Mutating a nanobody against a cytidine deaminase

The target is cytidine deaminase from Bacteriovoracales: MKEPVSDIVQKAFKLAQKARENAYADYSKVKVGAAMKAKGSDELFYGANVEVVVNGASVCAERSAVSGMVTGLGGKPELEFVVVCSNTKPALYPCGVCLQVMSEFCSPELDIYIANKDEILEKVKFKDLMPNQYSELPKVLDE

The starting nanobody, numbered sequentially along its chain, is: EVQLVESGGGLVQAGGSLRLSCVASGIIIDYNQLAWYRQPPGNERDWVATIVGRKTKYADSVKGRFTVSRDNAKNTLYLQMNSLEPEDTATYYCWDYDNYIWGQGTLVTVSS

Predicted structure:
């Protein structure tokens, strides 16, 4: 990323890097760390992916971090930004399950910073990754 | 069962076009991070293009020539390949990051 990021985003990136190093990813070798901040709090929350042999039980880094944020802050905090750090080429965006979970706690304008293991590469808006956000249960049609 | 199945490969002359398809079954790909990779003969698998939501990215070697897209109603990922060169000869694989699944691959051969 050619433009500078704020000090708090840089601190979050360092936590995401540390989390990524600790990811449990023996099956895929895809190691992801995430860090995030809610509006109105200076606290940073972070997580790493945890893979298990039963794929449905695996937890992505972003979802791990969201769980920590809700545990620490309670209620329904609103995300200010998220940093995602991966060891892949190209660096990964959040997966669909993680986008769905984050959508409960953010506006479409949420900033997401995409990083590899060494640097932040780009900033994207949540709405560009999930433009048709599923925010309501479908209407049940009369039979 | 969860599967990705590529098709559309074949022999084409330089300057020609091909459209590859990757049909997903057993999963819904609407918000998944999907990608195309290729493996040239005797070489490692290289990234080609990624799509997630509205966002697309391309390897420098294919920018302006290749277009990744998806049709959610058909649960299908596409790669439109134009202005093909012999260096584009490879087995092309689709990849679903969300499910950690590769397709079986489809061979593209570009002759001079």
């Amino acid at each position: 990323m050619k433009e500078p990021v704020s000090d708090i985003v840089q601190k979050a990136f360092k936590l995401a890097q540390k989390a990524r190093e600790n990811a449990y990813a023996d099956y895929s070798k895809v190691k992801v760390g995430a860090a995030m901040k809610a509006k109105g709090s200076d606290e940073l929350f972070y997580g790493a992916n945890v893979e298990v042999v039963v794929n449905g039980a695996s937890v992505c880094a972003e979802r791990s971090a969201v769980s920590g944020m809700v545990t620490g802050l309670g209620g329904k905090p609103e995300l200010e930004f998220v940093v995602v750090c991966s060891n892949t080429k190209p660096a990964l965006y959040p997966c669909g399950v993680c986008l769905q979970v984050m959508s409960e706690f953010c506006s479409p304008e949420l900033d997401i910073y995409i990083a590899n293991k060494d640097e932040i590469l780009e900033k994207v808006k949540f709405k560009d990754l999930m433009p048709n956000q599923y925010s309501e249960l479908p209407k049940v049609l009369d039979e | 069962e969860v599967q990705l199945v590529e098709s559309g490969g074949g022999l084409v002359q330089a300057g020609g076009s091909l459209r590859l398809s990757c049909v997903a079954s057993g999963i819904i790909i609407d918000y998944n991070q999907l990608a195309w990779y290729r493996q040239p003969p005797g070489n490692e698998r290289d990234w080609v293009a990624t799509i997630v939501g509205r966002k697309t990215k391309y390897a420098d070697s294919v920018k302006g020539r290749f277009t990744v897209s998806r049709d959610n109603a058909k649960n299908t990922l596409y790669l439109q390949m134009n202005s093909l060169e012999p260096e584009d000869t490879a087995t092309y694989y689709c990849w679903d990051y969300d499910n950690y699944i590769w397709g079986q691959g489809t061979l593209v051969t570009v002759s001079s």

Every structure here is computed, and every statement about binding comes from a prediction of the interface rather than a measurement.

The first variant is Y97R, at a CDR3 tyrosine that rests against the target's Leu92 and Cys95. Predicted binding is reduced relative to the starting design. Arginine still reaches both residues and adds a hydrogen bond to the target's Tyr93 backbone, but the binder's Gln33 loses contact with Leu92. A flexible, charged chain probably covers this nonpolar patch less well than a ring does.

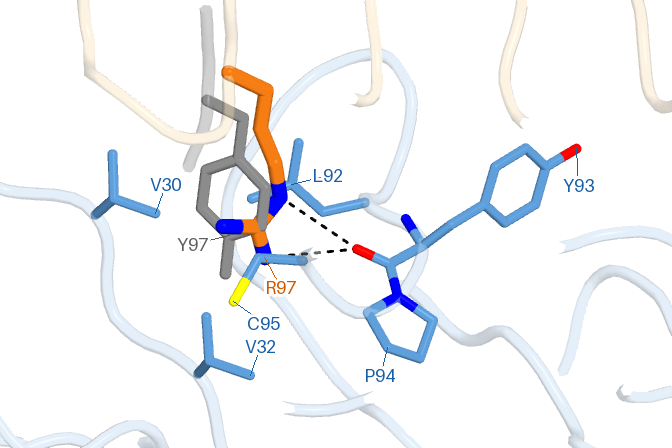
Y97R near the target's Leu92, Tyr93 and Cys95, with the old side chain gray, the new one orange and target residues blue. Here and below, any dashes link polar atoms that lie close in one sampled model; some don't hold up in repeat predictions, and the text doesn't count them.

Next come V52R, R54P and D98S. In CDR2, Val52 touches the target's Tyr93 and Leu129, while Arg54 lies against Asp128 and Pro131, holding Asp128 by a salt bridge and a backbone-to-backbone hydrogen bond. In CDR3, Asp98 touches the target's Cys95 and hydrogen-bonds to the Gly96 backbone. The result is a large predicted loss, with no reliable pose. Burying a charge, constraining the loop with proline or shortening residue 98 could each contribute.

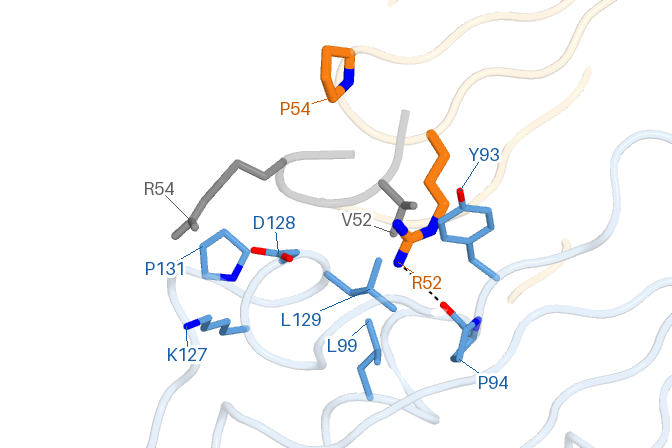
V52R and R54P beside the target's Tyr93, Asp128, Leu129 and Pro131.

Q33S, R54W and Y97T are tried together. Gln33, in CDR1, touches the target's Leu92 and Tyr93 and hydrogen-bonds to the Tyr93 backbone; Arg54 pairs with the target's Asp128, and Tyr97 covers its Leu92 and Cys95. Predicted binding is sharply reduced, and the binder cannot be placed with confidence. Tryptophan cannot form the salt bridge, and the two small residues may fall short of the target.

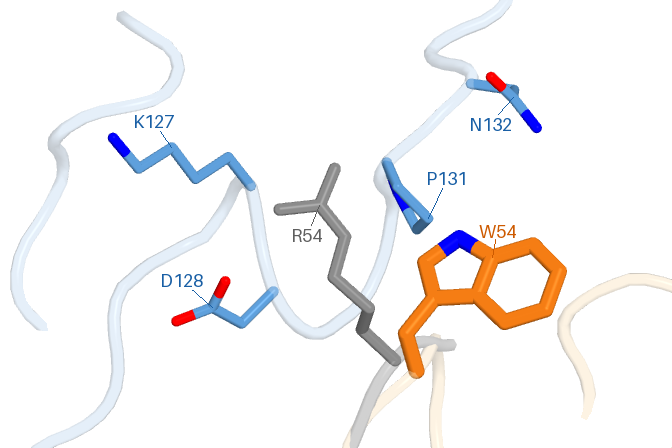
R54W, laid onto the earlier design's pose, near the target's Lys127, Asp128 and Pro131.

The next variant combines Y31M, K55L and Y100N. Tyr31, in CDR1, contacts the target's Met130 and Asn132, with a hydrogen bond to the latter's backbone. Lys55, in CDR2, lies along the target's Tyr93 and Val124 and forms a salt bridge with Glu122. Tyr100, in CDR3, touches the target's Ser28 and Val30. Predicted binding is improved, and this becomes the running best.

Leu55 gives up the salt bridge but extends its contacts to the target's Asp128 and Leu129. Met31 keeps only Met130, Asn100 just grazes Ser28, and the binder's Gln33 slips off Leu92. Leucine fitting a largely hydrophobic patch is a plausible explanation, though this variant cannot separate the three mutations.

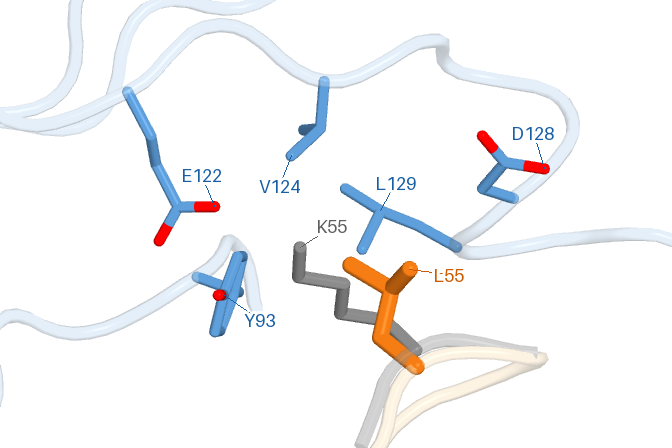
K55L among the target's Tyr93, Glu122, Val124, Asp128 and Leu129.

Q33L and V52E replace the glutamine that hydrogen-bonds to the target's Tyr93 backbone and the valine that meets its Tyr93 and Leu129. The pair is expected to hurt badly, and no dependable pose emerges. Leucine's side chain cannot make that bond, and glutamate would put a charge against nonpolar surface.

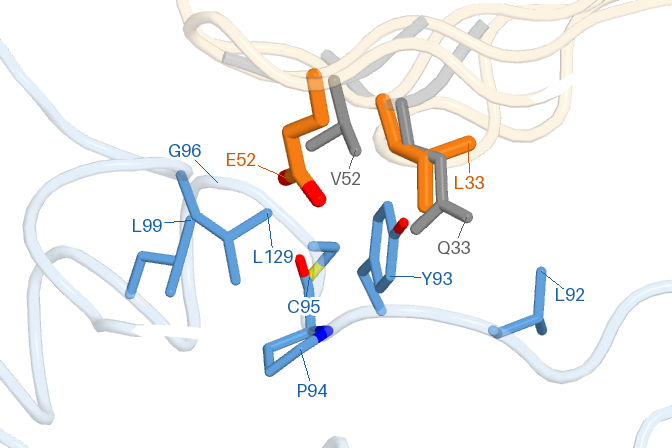
V52E and Q33L around the target's Leu92, Tyr93 and Leu129.

G53R, L55V and D98T follow. Gly53, in CDR2, only brushes the target's Asp128, Leu129 and Pro131. Leu55 fills the neighboring patch by Tyr93 and Val124, and Asp98 meets the target's Cys95 and Gly96. There is a large predicted loss, and the binder's placement is uncertain. Arginine may not fit where glycine sat, but the other mutations could matter as much.

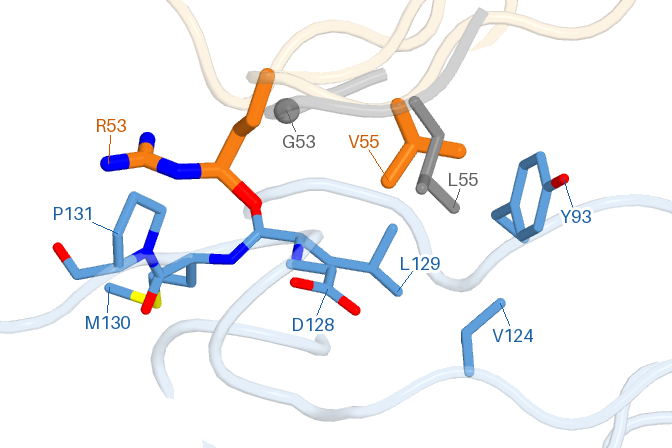
L55V and G53R near the target's Tyr93, Val124, Asp128, Leu129 and Pro131.

L55N alone changes the leucine lying against the target's Tyr93, Val124, Asp128 and Leu129. Predicted binding is reduced. Asparagine hydrogen-bonds to Tyr93 and keeps Leu129, but loses Val124 and Asp128. As the two side chains are similar in size, the patch appears to value nonpolar contact over an added hydrogen bond.

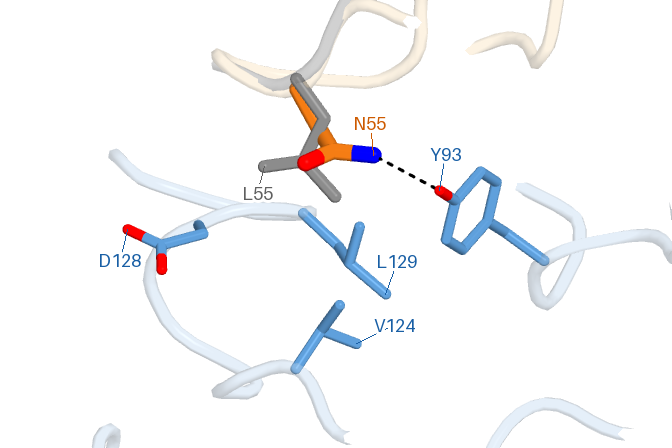
L55N facing the target's Tyr93, Val124, Asp128 and Leu129.

K57R alone changes the CDR2 lysine that forms a salt bridge with the target's Glu122. This gives a predicted gain, and Arg57 joins the running best. Arginine keeps the salt bridge and adds a hydrogen bond to the target's Tyr93. Its broad guanidinium group has several hydrogen-bond donors, which probably lets it serve both partners at once.

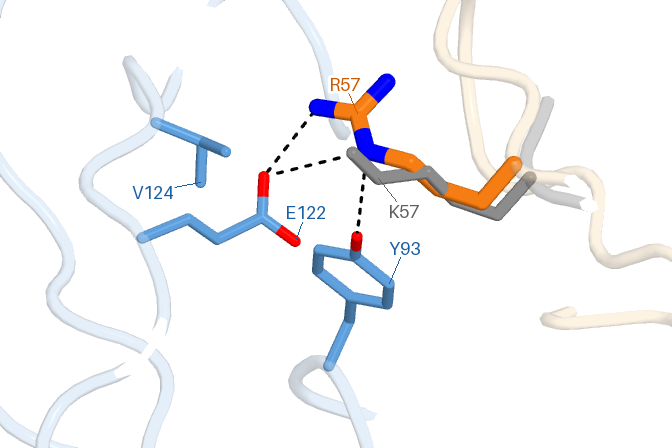
K57R with the target's Tyr93, Glu122 and Val124.

R54N, R57N and D98Y alter the arginines paired with the target's Asp128 and Glu122, and the aspartate at its Cys95 and Gly96. Predicted binding is greatly reduced. Asn54 keeps the backbone bond to Asp128 and the Pro131 contact, while Asn57 hardly reaches Tyr93. Tyr98 touches the target's Cys95 and Val97 and makes a backbone hydrogen bond with the target's Asn55, but drops the Gly96 bond. The binder's Leu55 also leaves Asp128. The new contacts seem a poor exchange for both salt bridges.

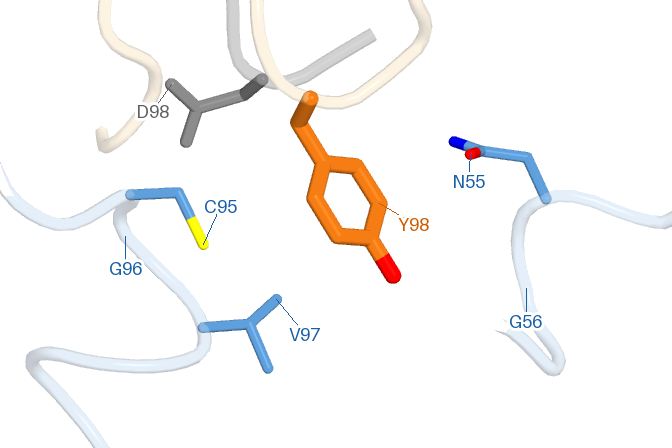
D98Y near the target's Asn55, Cys95, Gly96 and Val97.

M31L, R54T and Y97V act on all three CDRs, where Met31 touches the target's Met130, Arg54 its Asp128 and Pro131, and Tyr97 its Leu92 and Cys95. The predicted loss is large. Thr54 hydrogen-bonds to the Asp128 backbone and still meets Pro131, but has no salt bridge. Leu31 only skims the target's Gly96, and Val97 its Leu92. The binder's Leu55 and Trp95 lose Asp128 and Leu92 respectively, suggesting that the interface loosens broadly.

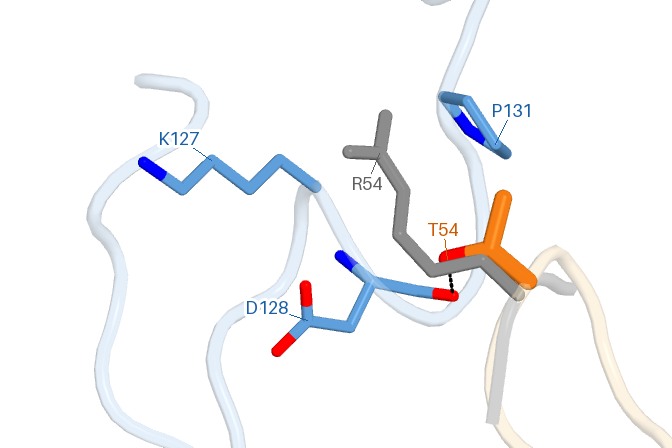
R54T beside the target's Lys127, Asp128 and Pro131.

Next are T50N, G53A and Y97Q. Thr50, in CDR2, lightly touches the target's Pro90, Gly53 sits close to its Asp128, Leu129 and Pro131, and Tyr97 covers its Leu92 and Cys95. These mutations are expected to hurt substantially, and the model finds no trustworthy pose. Losing the ring may contribute, as may crowding at position 53, but the cause is unresolved.

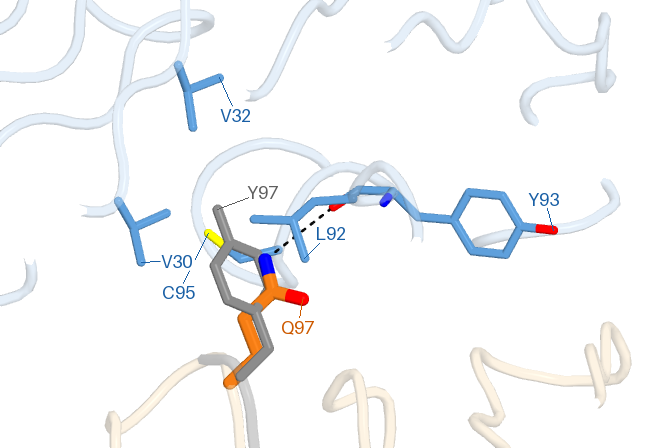
Y97Q near the target's Leu92, Tyr93 and Cys95.

V52Y, R54M and L55Y all fall in CDR2, where Val52 and Leu55 share the target's Tyr93 and Leu129, and Arg54 pairs with its Asp128. Predicted binding is strongly reduced. Tyr52 adds contacts with the target's Pro94, Cys95 and Leu99 and hydrogen bonds to the Pro94 and Gly96 backbones, while Tyr55 keeps leucine's partners. Met54 still touches Asp128 but loses the salt bridge, the backbone bond and Pro131, and the binder's Met31 leaves Met130. The rings may displace the loop, or the arginine may simply be worth more than the added contacts.

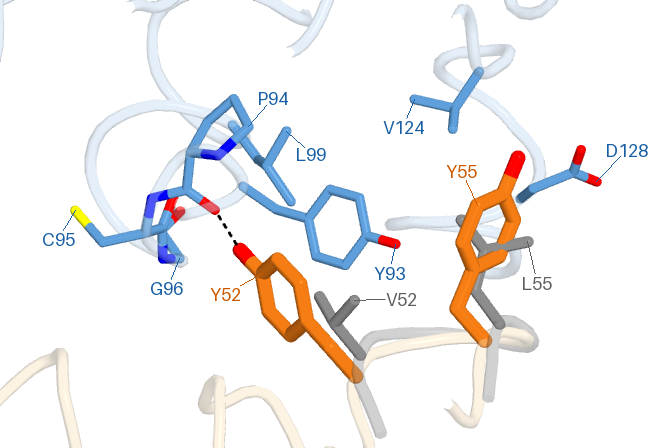
V52Y and L55Y among the target's Tyr93, Pro94, Gly96, Leu99, Val124 and Asp128.

L55P and D98N change the leucine on the target's Tyr93 and Val124 patch and the aspartate bonded to its Gly96 backbone. A large predicted loss follows, without a well-defined pose. Proline could distort CDR2, and neutral asparagine may be a weaker hydrogen-bond acceptor than aspartate.

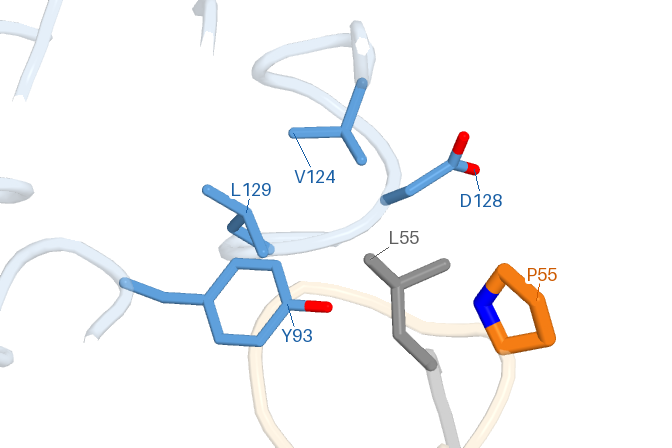
L55P, laid onto the earlier design's pose, by the target's Tyr93, Val124, Asp128 and Leu129.

V52D, R57K and Y97S replace the valine against the target's Tyr93 and Leu129, the arginine linking its Tyr93 and Glu122, and the tyrosine over its Leu92 and Cys95. Predicted binding is much reduced, and the pose is unreliable. Lys57 has already proved less favorable than arginine, and the other mutations put polar groups on nonpolar surfaces, so the costs may add up.

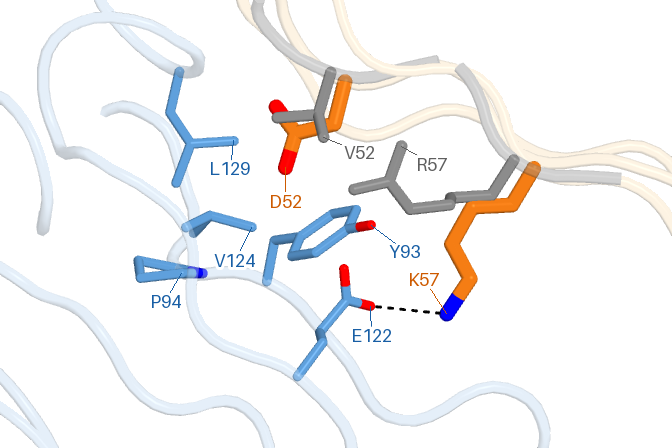
V52D and R57K near the target's Tyr93, Glu122, Val124 and Leu129.

Y97G alone removes the side chain that covers the target's Leu92 and Cys95. The mutation is expected to hurt. Glycine makes no consistent contact with the target, which supports the idea that the ring contributes by covering this patch.

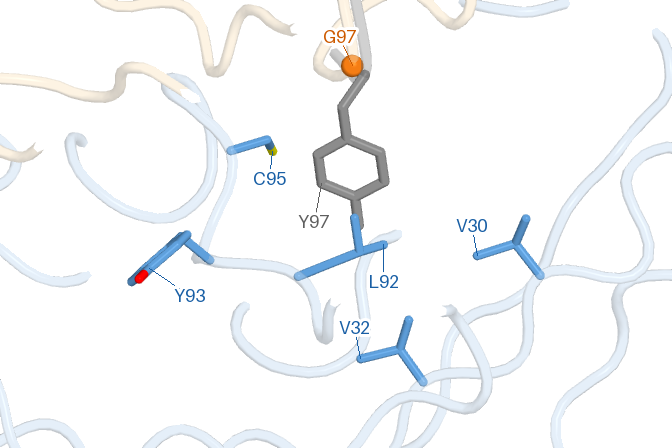
Y97G opposite the target's Leu92, Tyr93 and Cys95.

Y97K and N100S change that same tyrosine and the CDR3 asparagine that grazes the target's Ser28. The outcome is a large predicted loss. Lys97 keeps Leu92 and hydrogen-bonds to the target's Tyr93 backbone but loses Cys95, and Ser100 only brushes the target's Asn55. As with Arg97, a backbone bond appears not to replace the ring, though the contacts do not explain why this loss is so much larger.

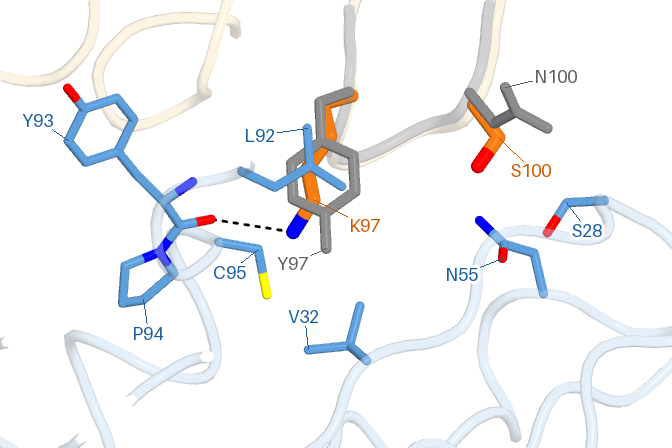
Y97K and N100S near the target's Ser28, Asn55, Leu92, Tyr93 and Cys95.

T50L and V52A change the threonine in faint contact with the target's Pro90 and the valine against its Tyr93 and Leu129. Predicted binding is improved, and both enter the running best. Leu50 now rests on Tyr93, Ala52 keeps Tyr93 while releasing Leu129, and the binder's framework Trp47 gains contact with the target's Lys89. Shifting nonpolar bulk from position 52 to 50 may seat the binder better around Tyr93, but neither mutation is tested alone.

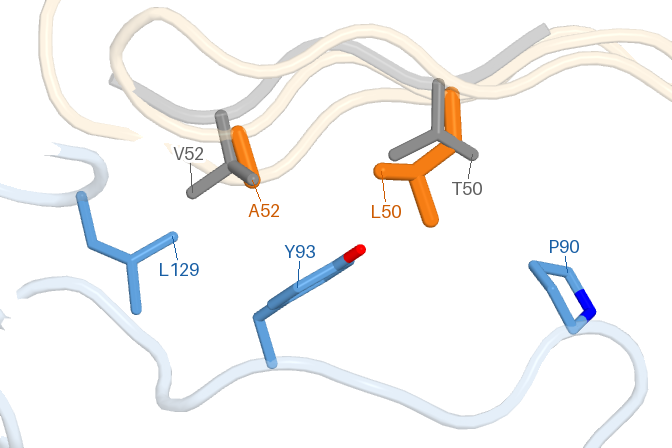
V52A and T50L with the target's Pro90, Tyr93 and Leu129.

L55K restores the starting residue in place of the leucine touching the target's Tyr93, Val124, Asp128 and Leu129. Predicted binding is reduced. Lysine keeps these contacts and regains the Glu122 salt bridge, but the binder's Arg57 loses its hydrogen bond to Tyr93. The two positive side chains may compete near Glu122, and, as L55N also suggests, the patch seems to prefer a nonpolar residue.

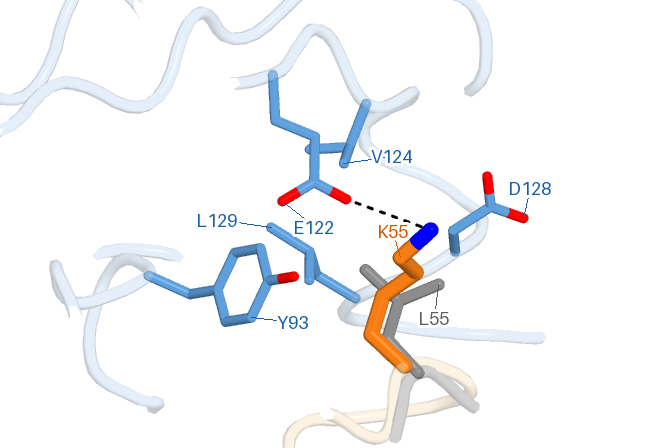
L55K among the target's Tyr93, Glu122, Val124, Asp128 and Leu129.

The best design overall carries Y31M, T50L, V52A, K55L, K57R and Y100N. It shows a large predicted gain over the start, and its interface is modelled with confidence. Its sequence is: EVQLVESGGGLVQAGGSLRLSCVASGIIIDMNQLAWYRQPPGNERDWVALIAGRLTRYADSVKGRFTVSRDNAKNTLYLQMNSLEPEDTATYYCWDYDNNIWGQGTLVTVSS

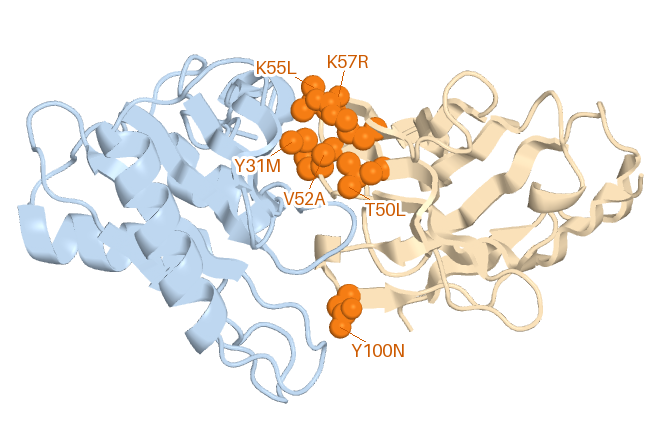
The final complex, with the target pale blue, the binder pale orange and side chains that differ from the start as orange spheres.

The predictions favor a binder that surrounds the target's Tyr93. Leu50, Ala52 and Leu55 supply nonpolar contact, Gln33 hydrogen-bonds to its backbone, and Arg57 bonds to it while pairing with the target's Glu122. Single mutations support leucine over asparagine or lysine at 55, and arginine over lysine at 57. Leu50 and Ala52 are supported only as a pair, and Met31 and Asn100 are not among the final interface's main contacts.

On one side, Arg54 holds the target's Asp128 by salt bridge and backbone bond and also contacts Lys127 and Pro131. On the other, the binder's Trp95 and Tyr97 cover the target's Leu92, Tyr97 and Asp98 meet its Cys95, and Asp98 bonds to the Gly96 backbone. Framework residues Tyr37 and Trp47 engage the target's Lys89 and Pro90. Single mutations favor tyrosine over arginine or glycine at 97.

The predictions argue against charged or bulky residues at 52, proline in CDR2, and replacing Gln33, Gly53, Arg54 or Asp98, although all of these were tried only in combinations. They also argue against giving up nonpolar coverage at 55 or 97 for an extra hydrogen bond, and against judging a variant by its new contacts alone.